The binder covered a patch of the Bacteroidota protein TsaE (tRNA threonylcarbamoyladenosine biosynthesis protein) made up of the N-terminal strand, the helix that follows it, and strands and a loop near the C-terminus. This surface offered backbone groups for hydrogen bonding, along with hydrophobic and charged side chains.

Target sequence: MIKHTFFSRQEADNPDIAREILKTCINHRIFAFYGELGAGKTTLIKAFCEALNMQVVVTSPTFNLVNEYTDEKLTVYHFDFYRIKSEIEAYDMGCDEYFDSGNYCFIEWPERIPSLLPDEAVHIHIESLNDHQRMIQVTY

Starting nanobody sequence: QLQLVESGGGLVQAGGSLRLSCTASGSTSGMGWFRQGPGKEREFVAYINVEDGSTYYADSVKGRFTISRDNAKNTLYLQMNSLKSEDTAVYYCAAAEGGGHELTVWGKGTRVTVSS

Predicted structure:
């Protein structure tokens, strides 16, 4: 069931939207980002990291499956499952251990691992309205 | 405090037209129409950015529906042309309060039934 719907008019809106989502979902750590190629999943994940006050360079881990961003206070795991051939690859790299770590997990292409996502995951759907505008729907 | 009141729903034959209205009691930064058909989840129909007037439509309604706004009356419209039985739904108006990004205010809905 959709809990929240946001409209991002431009990329500069995304950090405020991310802060609102993180505040509402204060007890959640697993965030699954859905959207077609080019919908802005990585861009929104950058905004989440900014909302967590992390000064890190965020890039999609398309080939290595997971990036770790860490500072003195937080660790964030950023997944991109676009290229996996089966869920077994995600299981074999130990994604369940990452999800159980208590650290933030931001997951691109979560539809590639439907049976491995925890029930408590926050689902974030991004739809392109035009070149700049997005509708962001949050389910949890 | 912000309230949205929809009107204009009704029964219409396939191929017909209908115009929905939604009056807002306060300031909005963006407004949209959503609909929920029988046995379906609520889905996006159309959106208008109040500040620059840009619009966006779901693919299923492009070319048939037109969203517009009368700023003086604080009223959102949805002109629905070439109606199909698949357009049968309860139509909801939704709005973000001024300056906000989230659609936090929803109307109670107005029913549209398209008969074949």
């Amino acid at each position: 069931m959709i809990k929240h719907t946001f409209f991002s008019r431009q990329e500069a809106d995304n950090p405020d939207i991310a802060r609102e989502i993180l505040k509402t979902c204060i007890n959640h750590r697993i965030f699954a980002f859905y959207g077609e190629l080019g919908a802005g999943k990585t861009t929104l994940i950058k905004a989440f990291c900014e909302a967590l006050n992390m000064q890190v360079v965020v890039t999609s881990p398309t080939f290595n499956l997971v990036n770790e961003y860490t500072d003195e206070k937080l660790t964030v795991y950023h997944f991109d499952f676009y290229r996996i051939k089966s869920e077994i690859e995600a299981y074999d790299m130990g994604c369940d251990e990452y999800f159980d770590s208590g650290n933030y997990c931001f997951i691109e292409w979560p539809e590639r691992i439907p049976s491995l996502l925890p029930d408590e995951a926050v689902h974030i759907h991004i739809e392109s309205l035009n070149d700049h505008q997005r509708m962001i729907q949050v389910t949890y | 405090q912000l309230q949205l009141v929809e009107s204009g729903g009704g029964l219409v034959q396939a191929g017909g037209s209908l115009r929905l209205s939604c009056t807002a009691s306060g300031s909005t930064s963006g407004m949209g129409w959503f609909r929920q058909g029988p046995g379906k989840e609520r889905e996006f129909v159309a959106y208008i950015n109040v500040e620059d007037g840009s619009t966006y439509y779901a693919d299923s309604v492009k070319g048939r529906f037109t969203i517009s706004r009368d700023n003086a009356k604080n009223t959102l419209y949805l002109q629905m042309n070439s109606l199909k039985s698949e357009d049968t739904a309860v139509y909801y108006c939704a709005a973000a309060e001024g300056g906000g990004h989230e659609l936090t205010v929803w109307g109670k809905g107005t029913r549209v039934t398209v008969s074949s």

All structures and outcomes here were computed, and remain plausible but untested predictions. Residues are numbered sequentially along each chain, not by an antibody scheme.

At the start, the binder's third variable loop, CDR3, lay along the target's first strand, with binder His101 and Leu103 bonded backbone to backbone with target Phe7 and Thr5. The CDR2 region met target Arg9, Leu129 and Gln133, and the binder's framework residue Phe44 rested on target Met135.

The first candidate combined E51A and S54G in CDR2, where Glu51 had formed a salt bridge with target Arg9 and Ser54 a hydrogen bond with target Gln133. With these edits, the binder was predicted to bind about as before, and the starting design was retained. Neither new residue kept a steady contact. The lost bonds probably contributed little net energy, as is common when polar groups must give up water to pair.

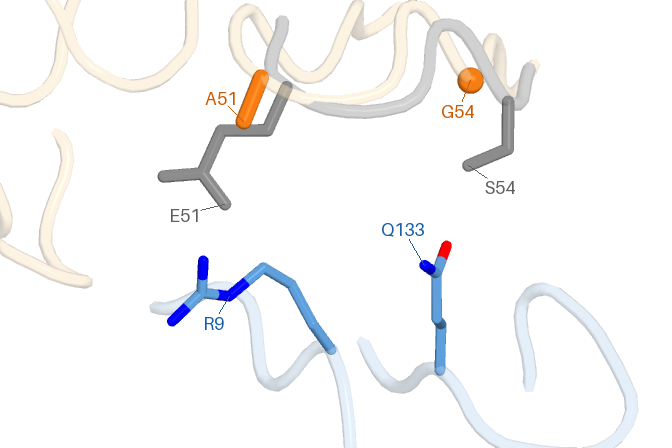
E51A and S54G beside target Arg9 and Gln133, with old side chains in gray, new ones in orange and target residues in blue. The close-ups each come from a single predicted structure, whose polar contacts are dashed; only those that persist from model to model count as bonds in the text.

The next edit, L103Q, replaced the CDR3 leucine whose side chain lay against target Thr5 and Phe7. Swapped into the starting design, it severely impaired predicted binding and was dropped. No reliable bound arrangement emerged. A likely reason was the cost of burying a polar amide against a phenyl ring.

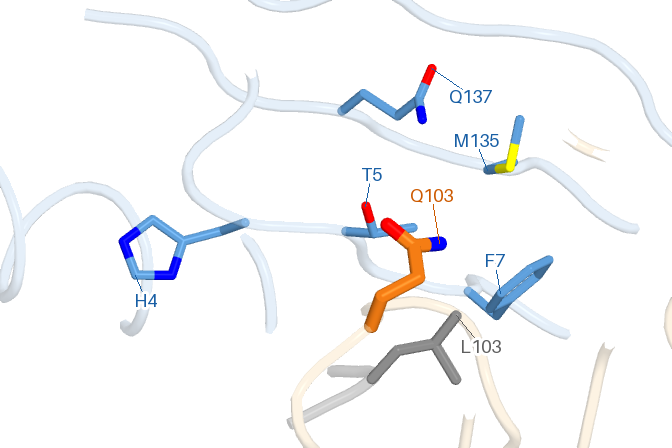
L103Q laid onto the earlier design's pose, near target Thr5, Phe7 and Met135.

Y47R was then paired with S54G. Tyr47, at the edge of CDR2, had touched target Phe7 and Leu129, while Ser54 had bonded to target Gln133. This candidate was modelled as affinity-lowering and set aside. Arg47 still reached Phe7, as the binder's Phe34 now did too, but it lost Leu129, and Gly54 made no steady contact. Since S54G had been tolerated in the first candidate, suspicion fell on exchanging a ring for a charge beside hydrophobic residues.

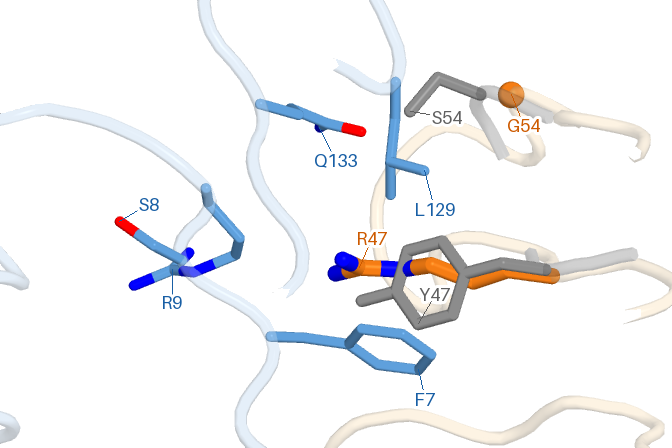
Y47R and S54G with target Phe7, Leu129 and Gln133.

G98K and E102H both altered CDR3. Gly98 had no lasting contact, whereas Glu102 hydrogen-bonded to target His4, lay against His4 and Phe6, and sat near the similarly charged target Glu20. With this pair, the binder was expected to bind more tightly, and it became the best design so far. His102 kept the old contacts and added a hydrogen bond to Glu20, while binder Phe34 gained contact with target Thr5. Lys98 found no steady partner. Turning a repulsion into a bond was the likely benefit, although the edits were not tested separately.

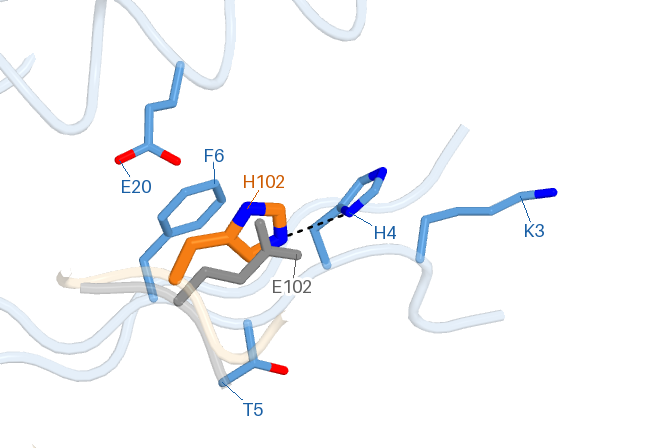
E102H among target His4, Phe6 and Glu20.

H102R and L103V replaced that histidine, with its bonds to target His4 and Glu20, and the leucine on target Thr5 and Phe7. Introduced into the best design so far, they weakened computed binding and were discarded. Arg102 retained His4 and Phe6 but made no bond to Glu20, despite its opposite charge. Val103 kept the leucine's partners. Either the missing bond or valine's shorter reach could have been responsible.

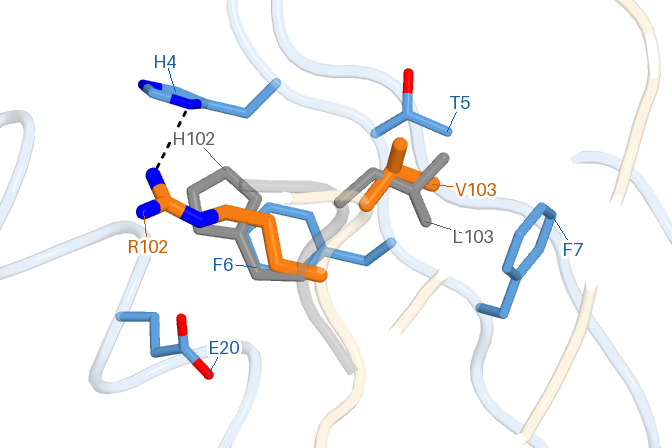
H102R and L103V with target His4, Thr5, Phe6, Phe7 and Glu20.

Y47M changed a tyrosine that, in this design, rested on target Phe7. The candidate was predicted to have lower affinity and was not kept. Met47 also touched Phe7, so the contacts alone did not explain the loss. A flexible chain may have fitted less snugly than tyrosine.

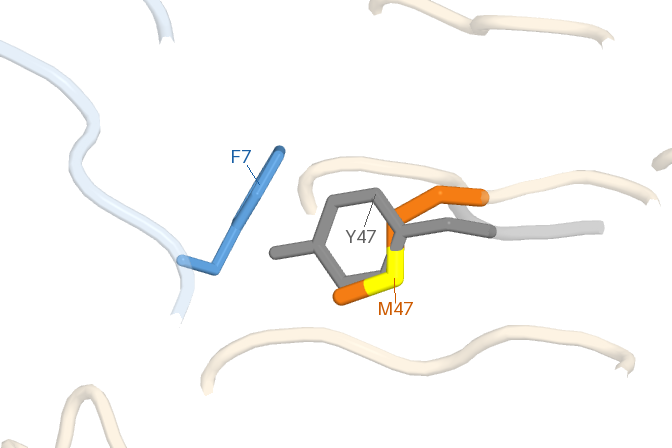
Y47M next to target Phe7.

D52Q and L103Y came together. Asp52 had only grazed target Gln133, while Leu103 sat on target Thr5 and Phe7. With these edits, the binder was expected to bind far more weakly, and both were dropped. It could not be placed on the target with confidence. Tyrosine may have been too bulky for a position held close by backbone pairing, but an effect of D52Q on CDR2 could not be excluded.

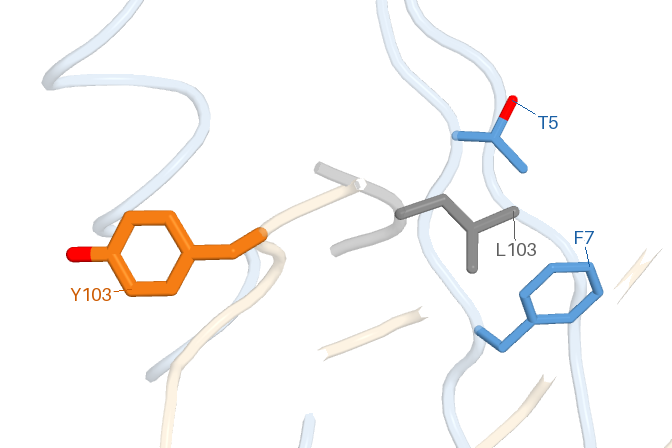
L103Y superimposed on the earlier design's pose, beside target Thr5 and Phe7.

L103M exchanged the same leucine on target Thr5 and Phe7 for methionine. Placed in the best design so far, it boosted predicted binding and was carried forward. Met103 preserved the backbone bond and both packing partners. Elsewhere, binder Phe44 gained contact with target Phe7, and binder Tyr56 with target Asn130. A longer, unbranched hydrophobic chain probably let the surfaces settle together more closely. Glutamine has a similar length, so the contrast with L103Q suggested that nonpolar character mattered.

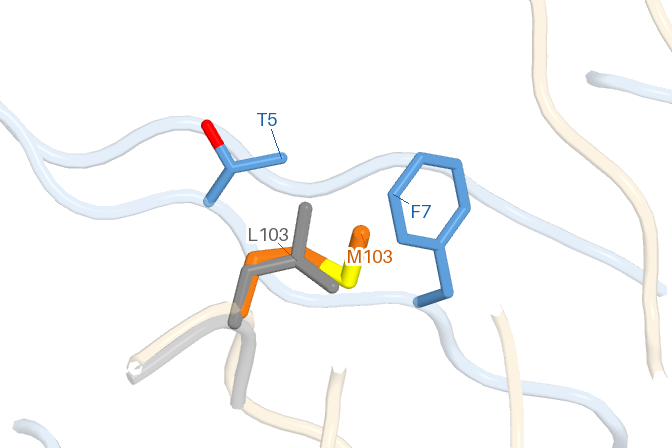
L103M against target Thr5 and Phe7.

H102M put methionine at the neighboring position, where histidine had bonded to target His4 and Glu20. This candidate was computed to be affinity-lowering, so His102 stayed. Met102 lay against target His4 and Phe6 but formed neither hydrogen bond, suggesting that this site rewarded polar pairing as well as packing.

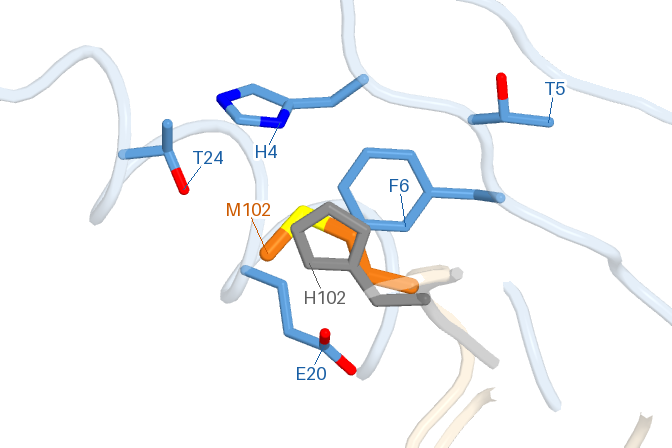
H102M with target His4, Phe6 and Glu20.

H101Y replaced a histidine that bonded to the backbone of target Phe7 and leaned on Asp13 and Ile17 in the target's helix. With H101Y, predicted binding stayed much the same, and the edit was not adopted. Tyr101 kept the backbone pairing and helix contacts, reached target Arg9 and Asp16, and hydrogen-bonded to Asp13. The extra contacts brought no clear gain, perhaps because the interactions common to both residues mattered most.

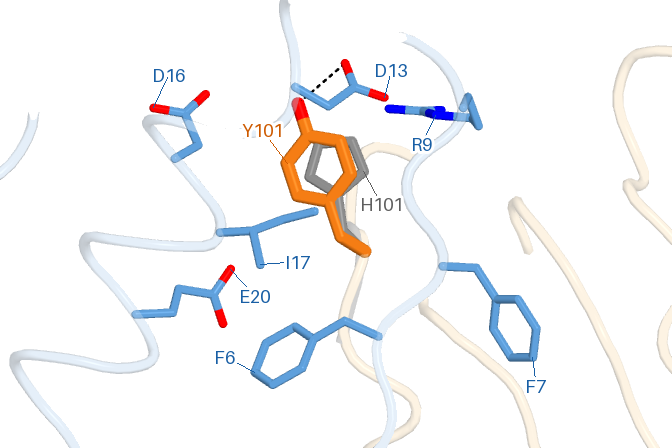
H101Y near target Phe7, Arg9, Asp13, Asp16 and Ile17.

Y56R altered the far edge of CDR2, where tyrosine covered target Leu129, Asn130 and Gln133 and hydrogen-bonded to the latter two. Swapped into the best design so far, it sharply reduced modelled binding and was rejected. No dependable pose was found. Arginine can donate hydrogen bonds, but probably could not replace the ring's broad packing surface.

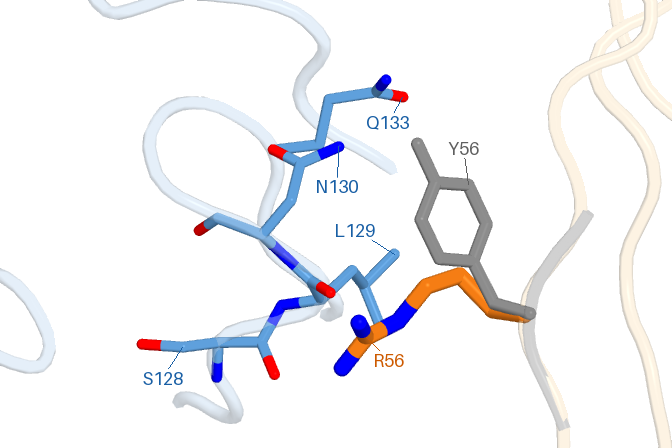
Y56R laid onto the earlier design's pose, by target Leu129, Asn130 and Gln133.

Y47L and Y56H changed both tyrosines, the first on target Phe7 and the second on target Leu129, Asn130 and Gln133. The candidate was predicted to have far lower affinity and was set aside. Leu47 touched Phe7 and Leu129, His56 touched Leu129 and bonded to target Glu127, and binder Asn49 reached Phe7. However, binder Phe44 lost Phe7, Glu51 lost its salt bridge to target Arg9, and His102 lost its bond to target Glu20. The smaller side chains may have shifted the whole binder, disturbing distant contacts.

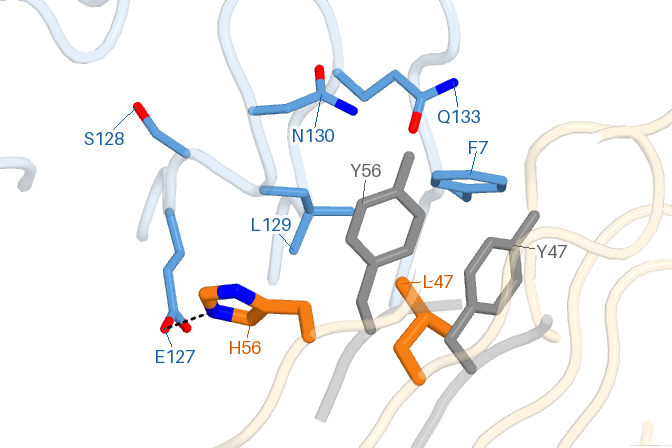
Y47L and Y56H with target Phe7, Glu127, Leu129, Asn130 and Gln133.

Y47F and D52S removed the hydroxyl from the tyrosine on target Phe7 and shortened the aspartate that brushed target Gln133. With both edits, the binder was expected to bind much less well, and neither was kept. Its placement was too uncertain for contacts to explain why. The hydroxyl may have mattered, or Asp52 may have supported the shape of CDR2, since both candidates that changed it fared very poorly.

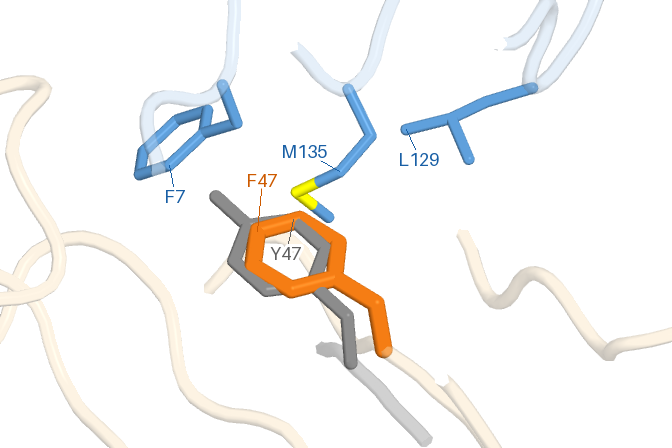
Y47F beside target Phe7, Leu129 and Met135.

Y56H and H102F replaced the tyrosine on the target's Leu129 loop and the histidine bonded to target His4 and Glu20. Made in the best design so far, they greatly impaired predicted binding and were discarded. No convincing complex emerged. Phenylalanine could not supply histidine's side-chain hydrogen bonds, and histidine offered less surface than tyrosine, so both edits may have contributed.

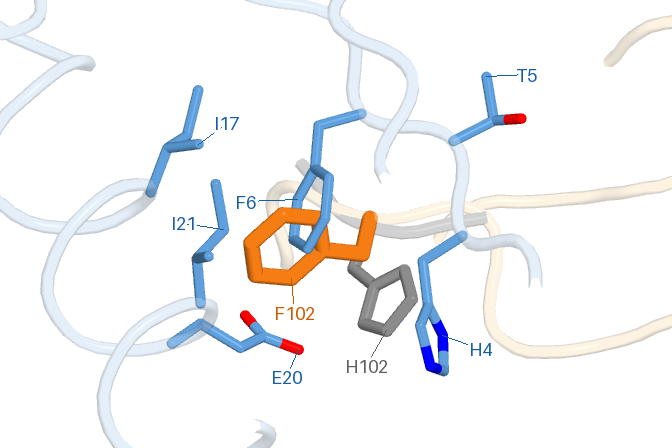
H102F superimposed on the earlier design's pose, among target His4, Phe6 and Glu20.

G30I and E51D involved CDR1 and CDR2. Gly30 had made no steady contact, while Glu51 lay against target Arg9 and formed a salt bridge with it. This candidate was modelled as affinity-enhancing and became the best design so far. Ile30 packed against target Phe7 and Arg9, and Asp51 kept the salt bridge. Binder Tyr47 gained contact with target Leu129 and a bond to Gln133, while binder Tyr56 traded its bonds to Asn130 and Gln133 for one to Glu127 and left Asn130 altogether. Added hydrophobic cover on Phe7 was a plausible cause, though the shorter acid may also have helped.

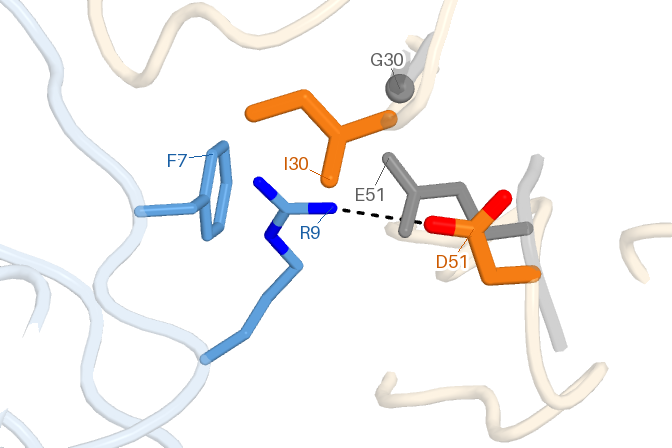
G30I and E51D with target Phe7 and Arg9.

That candidate was the best overall. It carried G30I, E51D, G98K, E102H and L103M, had a confidently modelled interface, and was predicted to bind far better than the starting design.

Final sequence: QLQLVESGGGLVQAGGSLRLSCTASGSTSIMGWFRQGPGKEREFVAYINVDDGSTYYADSVKGRFTISRDNAKNTLYLQMNSLKSEDTAVYYCAAAEKGGHHMTVWGKGTRVTVSS

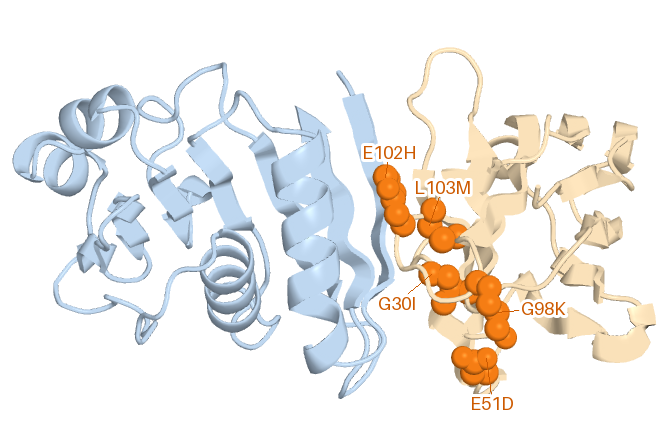
The final complex, with the target in pale blue, the binder in pale orange and side chains that differ from the start as orange spheres.

Taken together, the predictions favored a binder that paired its CDR3 backbone with target Thr5 and Phe7 and surrounded Phe7 with hydrophobic side chains, here Ile30, Phe44, Tyr47 and Met103. Binder position 103 did best with a flexible nonpolar chain, and position 102 with histidine, which bonded to both target His4 and Glu20. Tyrosine was preferred at binder positions 47 and 56, against target Leu129 and its polar neighbors. Position 101 accepted histidine or tyrosine, and the polar contacts at 51 and 54 appeared dispensable in the starting design.

The predictions argued against glutamine at 103, side chains at 102 that failed to bond with target Glu20, and replacing Tyr47 or Tyr56. They also cautioned against valine or tyrosine at 103 and against changing binder Asp52, although those edits were only ever tried alongside others.